Client: Which surface does the binder cover on this Actinomycetes target, a protein containing a tRNA nuclease CdiA C-terminal domain?

Target: MIGEGFSASERAAAETLAGQGRNVVLRAADPAAGRTSDLLLDGIAYDVYSPTTGNVARIVSAIAAKGSQVRGGGVVLDLSKSPLTTADVGNLLARVRGVTDQISDIIILGG

Starting minibinder: MEEELRKLLEKFKEILEKLEKAKEEEAFNLYVVFKLELPKFGYFIKKKGIPPIPPFKEYYGGAVSIPLKMDELSKEEKIERVRKTIKELEEELK

Predicted complex (target, then binder):
């Protein structure tokens, strides 16, 4: 049951990163502050994004929009439900880097 | 399996060839691909004594951090890391 406020992707990210020895805290949404749920990775805020689209421009825009929420933190990008492949990721991330300075790190979650 | 390592070696050699000719933006793209494929090498090299619980393949991939800061590694540093990995793969395949 995902009824505890976290998606399957968020739980998978937390489990994977914790298994790699990172300090992971899943943080519930804060509607009063306008924040969706995210995770703290070694104390740094990351938002989890799990696109189903293969549209690179839409994915870049969605990632860039999270910059105001994570403010210098990162995004965990779960591509398991997207038709994109590892070959697409370099261009995708280069475009994110070109449109925002508010995201310092992207974690690619394999699936 | 030796066949999968040889495919990875050819991929890394292709990446190196392009990286040596690349400008900084293309170098970033190429190195991201290298980082995403690199865990396959780690699994094959460190696969001794402990079988993987889930299948290796690209299914897991694990989690790979890609810092977006422009100056994390220079192009020359990226080239050297890919060259080192290729050399290690070649030694494994002897």
């Amino acid at each position: 049951m995902i009824g505890e406020g976290f998606s399957a992707s968020e739980r998978a990210a937390a489990e994977t990163l914790a298994g790699q020895g990172r300090n992971v805290v899943l943080r519930a949404a804060d509607p009063a502050a306008g924040r969706t749920s995210d995770l703290l990775l070694d104390g740094i805020a990351y938002d989890v994004y799990s696109p189903t689209t293969g549209n690179v421009a839409r994915i870049v825009s969605a990632i860039a929009a999270k910059g105001s929420q994570v403010r210098g933190g990162g995004v965990v990008l779960d591509l398991s439900k997207s038709p994109l492949t590892t070959a697409d990721v370099g261009n995708l991330l280069a475009r994110v880097r070109g449109v925002t300075d508010q995201i310092s790190d992207i974690i690619i979650l394999g699936g | 399996m030796e066949e999968e390592l040889r495919k990875l070696l050819e991929k890394f050699k292709e990446i190196l060839e392009k990286l040596e000719k690349a400008k900084e933006e293309e170098a970033f793209n190429l190195y991201v691909v290298f980082k995403l494929e690199l865990p396959k090498f780690g699994y094959f090299i460190k696969k001794k004594g402990i079988p993987p619980i889930p299948p290796f393949k690209e299914y897991y991939g694990g989690a790979v951090s890609i810092p977006l800061k422009m100056d994390e590694l220079s192009k020359e540093e990226k080239i050297e890391r890919v060259r080192k990995t290729i050399k290690e793969l070649e030694e494994e395949l002897k």

Consultant: It covers the edge of a sheet and the neighboring helices. The binder's first strand pairs with target S104 to G110, while its second helix lies across target T86 to R97. All structures and effects here come from computation, not experiment.

Client: What does the binder mutant V64P+L68F do?

Consultant: It ranks worse than the start, and no reliable complex is modelled. Binder V64 forms a backbone hydrogen bond with target I108, and loop residue L68 rests against target V96, R97 and I106. Proline lacks a backbone NH and could disrupt strand pairing, but either replacement may be responsible.

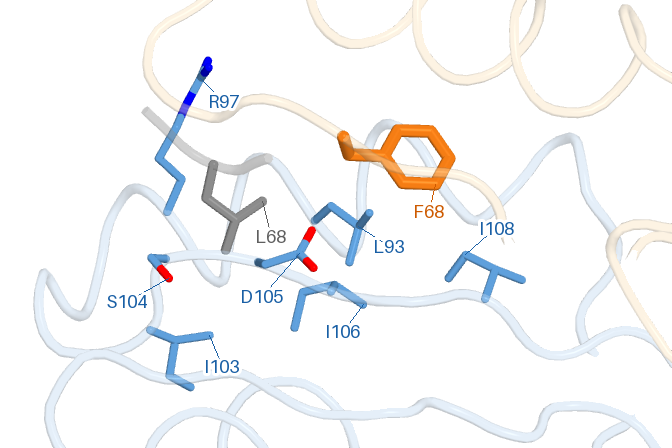
L68F near target L93, R97 and I106, overlaid on the earlier pose, with the old side chain gray, the new orange and the target blue. The close-ups each come from a single predicted structure, whose polar contacts are dashed; the text follows the consensus of the predictions, so the two can differ.

Client: And L68F alone?

Consultant: This too is computed to be unfavorable, again without a dependable pose. The ring may be too bulky for the leucine's site, where the backbone also bonds to target S104. The start remains the current lead.

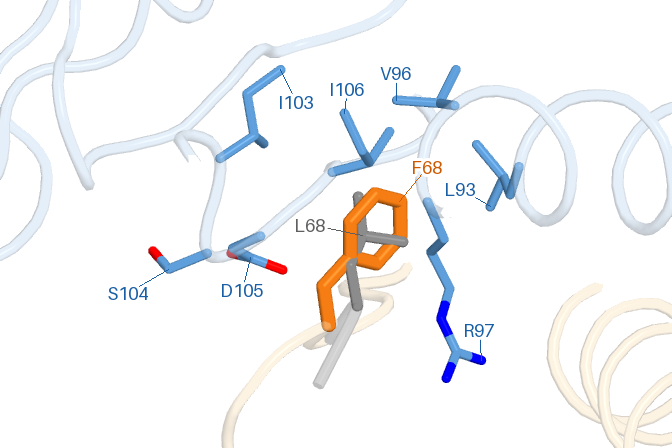
L68F beside target V96, R97, S104 and I106.

Client: How about L36F?

Consultant: Predicted affinity rises, making this the current lead. From the second helix, leucine contacts target T86, V89 and I108. Phenylalanine keeps these and reaches target L79, probably filling the hydrophobic hollow more completely.

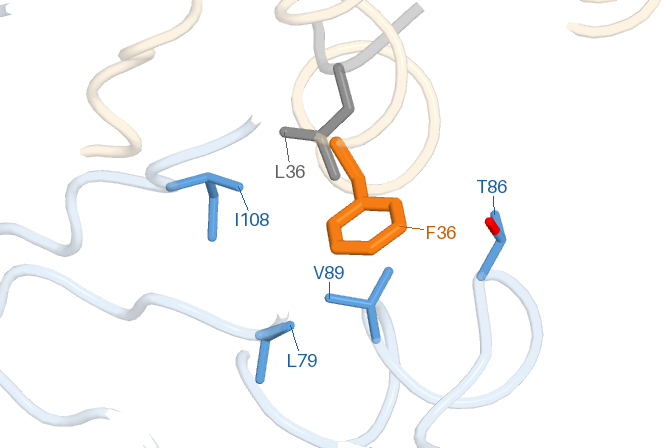
L36F with target L79, T86, V89 and I108.

Client: What follows from adding V33E?

Consultant: It is predicted to be helpful and joins L36F in the current lead. The valine, on the same helix, only grazes target T86, whereas the longer glutamate lies against it, plausibly suiting this partly polar spot. Binder K69 also gains a hydrogen bond to the backbone of target D101.

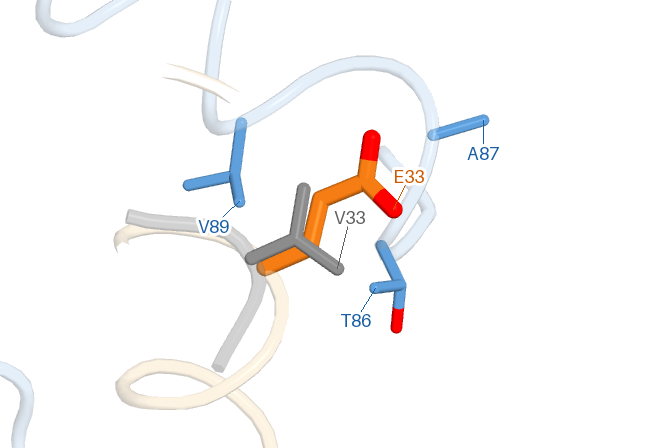
V33E near target T86, A87 and V89.

Client: What about E58R?

Consultant: It ranks far worse and is dropped. This loop glutamate hardly meets target Q20, yet with arginine the binder has no trustworthy placement. So marginal a contact does not explain the loss.

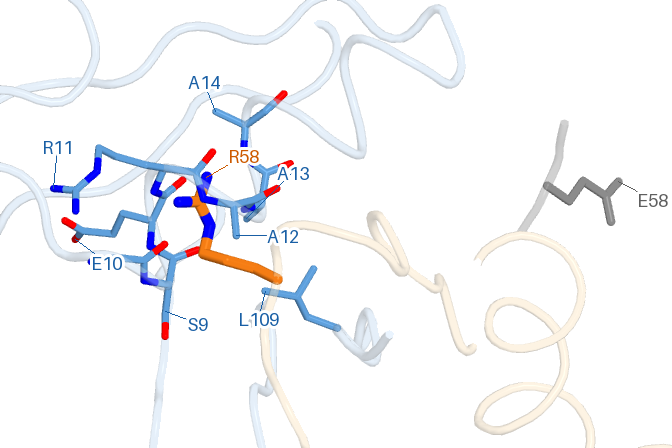
E58R overlaid on the earlier pose, near target E10, R11 and L109.

Client: And Y60D?

Consultant: Predicted affinity falls sharply, and the pose becomes uncertain. The loop tyrosine covers target G19 and bonds through its backbone to target Q20. A short, charged aspartate may fail to provide that cover or to support the loop.

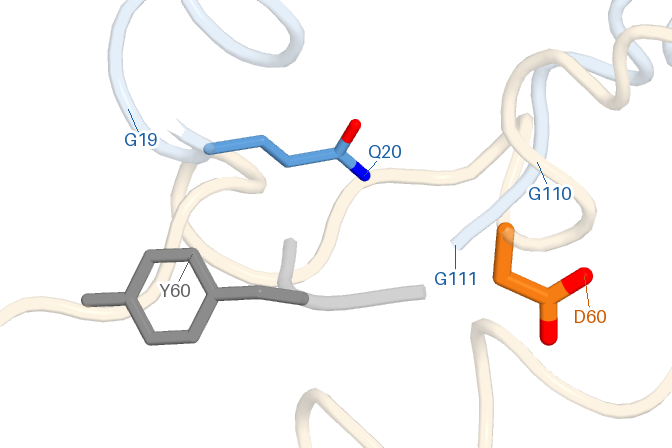
Y60D overlaid on the earlier pose, near target G19 and Q20.

Client: How does P39A+E58R fare?

Consultant: The pair ranks better, so the current lead takes both. Binder P39 sits against target G110, while alanine only brushes it and I108, and R58 stays marginal to target Q20. Binder K40 gains contact with target T86 and G110, and binder Y43 with G110, although Y60 leaves target G19. Removing proline may let the second helix settle closer. That is tentative: E58R alone is predicted to be harmful, but no mutant tests P39A alone.

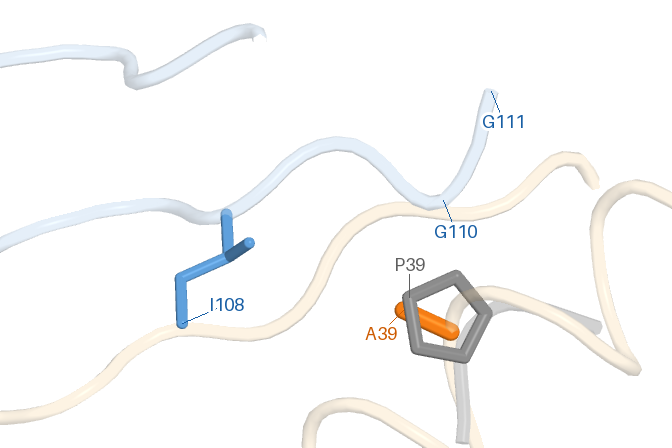
P39A beside target I108, G110 and G111.

Client: What happens with the reversal F36L?

Consultant: It is computed to be unfavorable, so F36 stays. Leucine no longer reaches target L79, and binder E33 and E37 lose their hold on target T86. This supports the idea that the ring seats the helix.

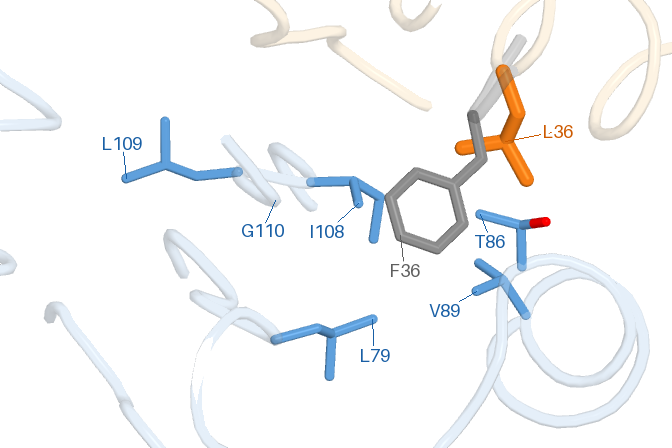
F36L among target L79, T86, V89 and I108.

Client: And K40Y+Y43T?

Consultant: This mutant ranks far below the current lead. Both helix positions keep their partners, target T86 and G110 for position 40 and target G110 and G111 for position 43. The contacts offer no explanation, and the two effects cannot be separated.

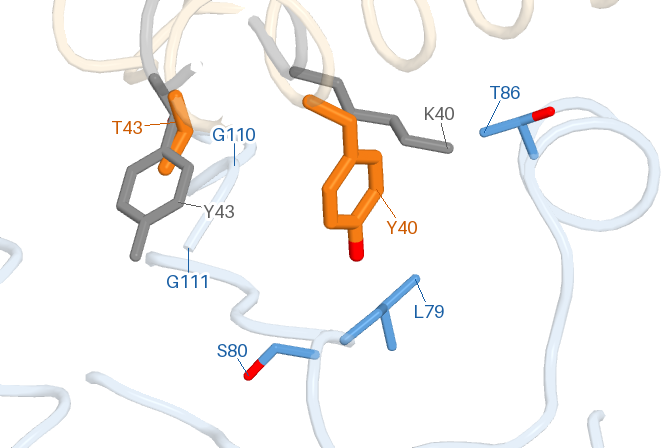
K40Y+Y43T near target T86, G110 and G111.

Client: What does F36R+R58E give?

Consultant: A large fall in predicted affinity. Arginine at 36 retains only target V89, losing L79, T86 and I108, while the loop's E58 gains a backbone hydrogen bond to target Q20. A charge in the hydrophobic hollow is the likelier cause, though neither replacement is isolated.

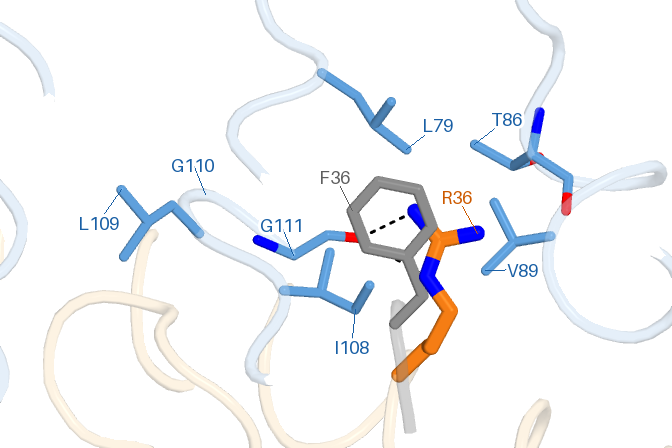
F36R with target L79, T86, V89 and I108.

Client: How about E33K?

Consultant: It is predicted to be very harmful. Glutamate lies against target T86, but lysine finds no lasting partner, and binder F28 and N29 lose contacts along the target helix. Since glutamate also outranks valine, length alone seems insufficient here, and charge may matter.

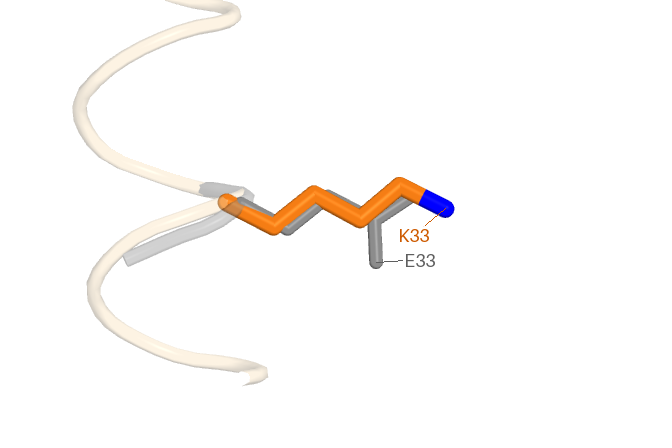
E33K with the old binder overlaid on the new pose, and no target residue near enough to draw.

Client: And V32Q?

Consultant: That is computed to be strongly unfavorable. The helix valine nestles against target V89, G90 and L93, whereas glutamine holds no stable contact, and binder F28 loses target L93, A94 and R97. A longer, polar side chain probably cannot fit this close, nonpolar junction.

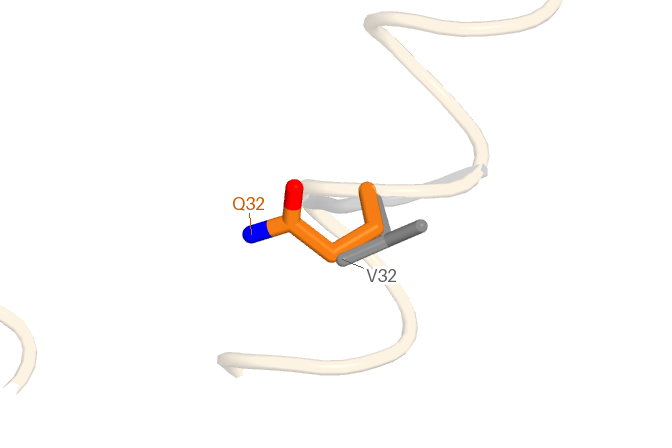
V32Q with the old binder overlaid on the new pose, and no target residue within drawing range.

Client: What is the effect of Y43S?

Consultant: It ranks worse. From the second helix, tyrosine spreads over target G110 and G111. Serine keeps the G110 contact and hydrogen bonds to the G111 backbone, but this apparently does not make up for the ring's broad surface.

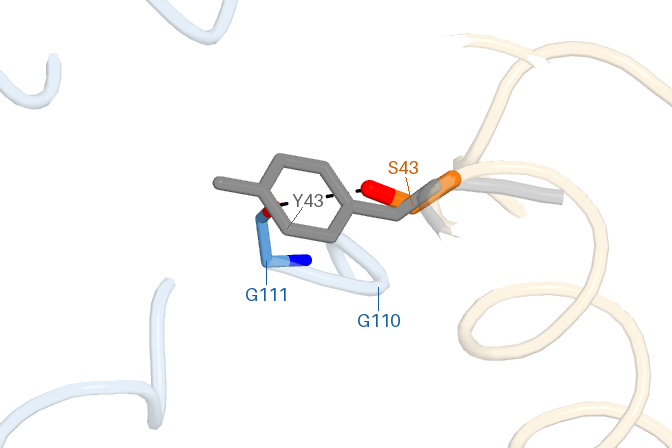
Y43S beside target G110 and G111.

Client: And K40E?

Consultant: Predicted affinity falls steeply. Lysine spans target T86 and G110, while glutamate keeps neither, and binder V32 also comes away from the target helix. The shorter side chain may lack reach, or its charge may be repelled by the nearby carboxyl end of the modelled target chain.

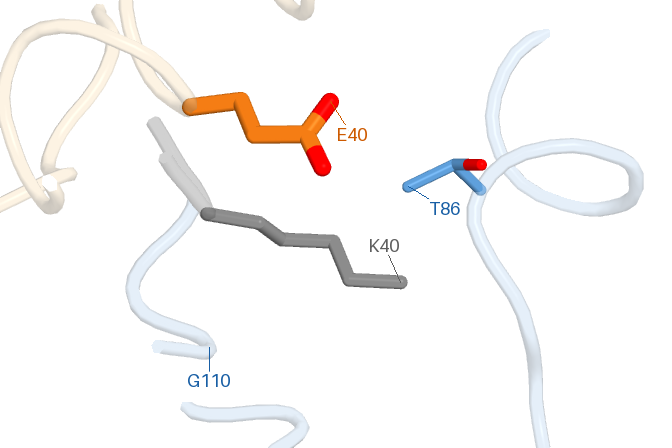
K40E near target T86 and G110.

Client: What about G62A?

Consultant: It ranks much worse. This loop position, just before the binder's strand, keeps its backbone hydrogen bond to target G110, but binder Y60 loses its bond to target Q20. The loop may need a backbone shape that glycine adopts most easily.

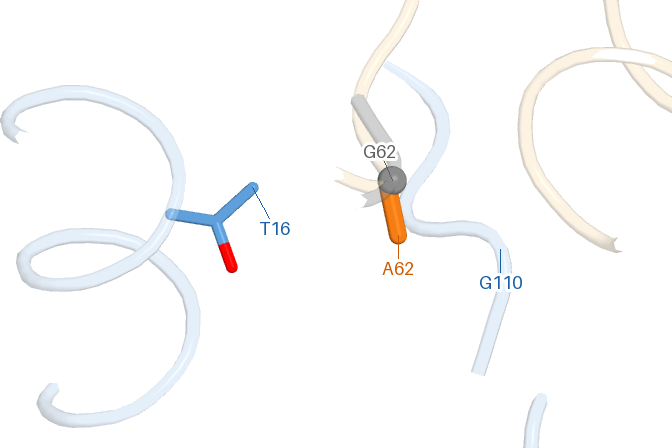
G62A with target T16 and G110.

Client: And G62F?

Consultant: It is likewise predicted to be very harmful. The bond to target G110 persists and the ring gains no partner. The contacts explain little, but similar losses with small and large side chains suggest a need for glycine itself.

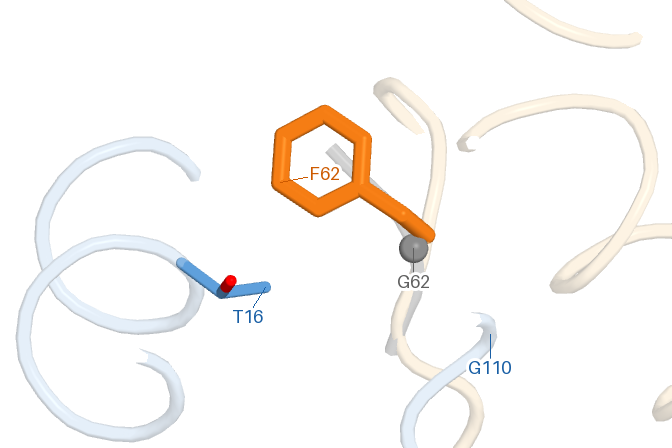
G62F with target T16 and G110.

Client: How does A39S compare?

Consultant: It is computed to be unfavorable and is not kept. Where alanine skims target I108 and G110, serine hydrogen bonds to the G110 backbone. Binder K40, however, exchanges its packing against target T86 and G110 for a hydrogen bond to T86, which may be a poor trade.

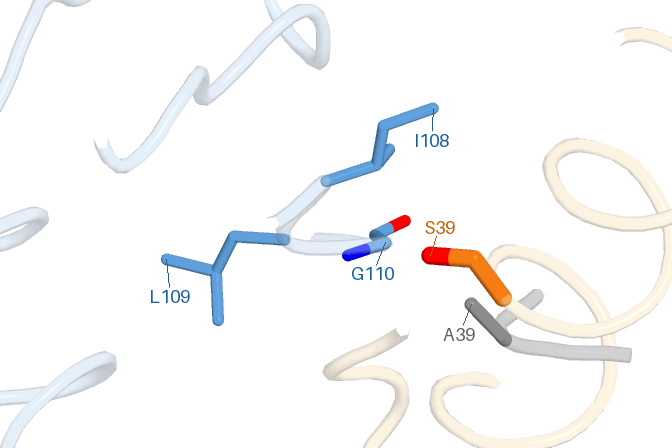
A39S near target I108, L109 and G110.

Client: Which design is best overall?

Consultant: The one with V33E+L36F+P39A+E58R. It ranks far better than the start, with a confidently predicted interface.

Final sequence: MEEELRKLLEKFKEILEKLEKAKEEEAFNLYVEFKFELAKFGYFIKKKGIPPIPPFKRYYGGAVSIPLKMDELSKEEKIERVRKTIKELEEELK

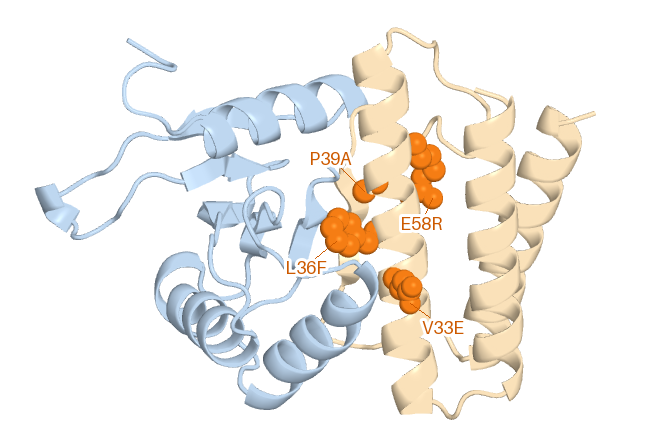
The whole final complex, with the target pale blue, the binder pale orange and the side chains changed from the start as orange spheres.

Client: So what does this target want from a binder?

Consultant: The predictions favor a closely seated helix beside a paired strand. On the binder's helix, F28 covers target L93, A94 and R97, compact nonpolar V32 meets V89, G90 and L93, and aromatic F36 reaches L79 and I108. Binder E33, E37 and long-chained K40 surround target T86, with small A39 and broad Y43 near target G110.

Binder G62, V64, I66 and L68 supply backbone hydrogen bonds along the target's edge, with glycine preferred at 62, leucine over phenylalanine at 68, and tyrosine over aspartate at nearby 60. The predictions discourage glutamine at 32, charge reversal at 33 or 40 and, less certainly, arginine at 36 or proline in the strand. They also disfavor serine at 39 or 43, even though each adds a hydrogen bond.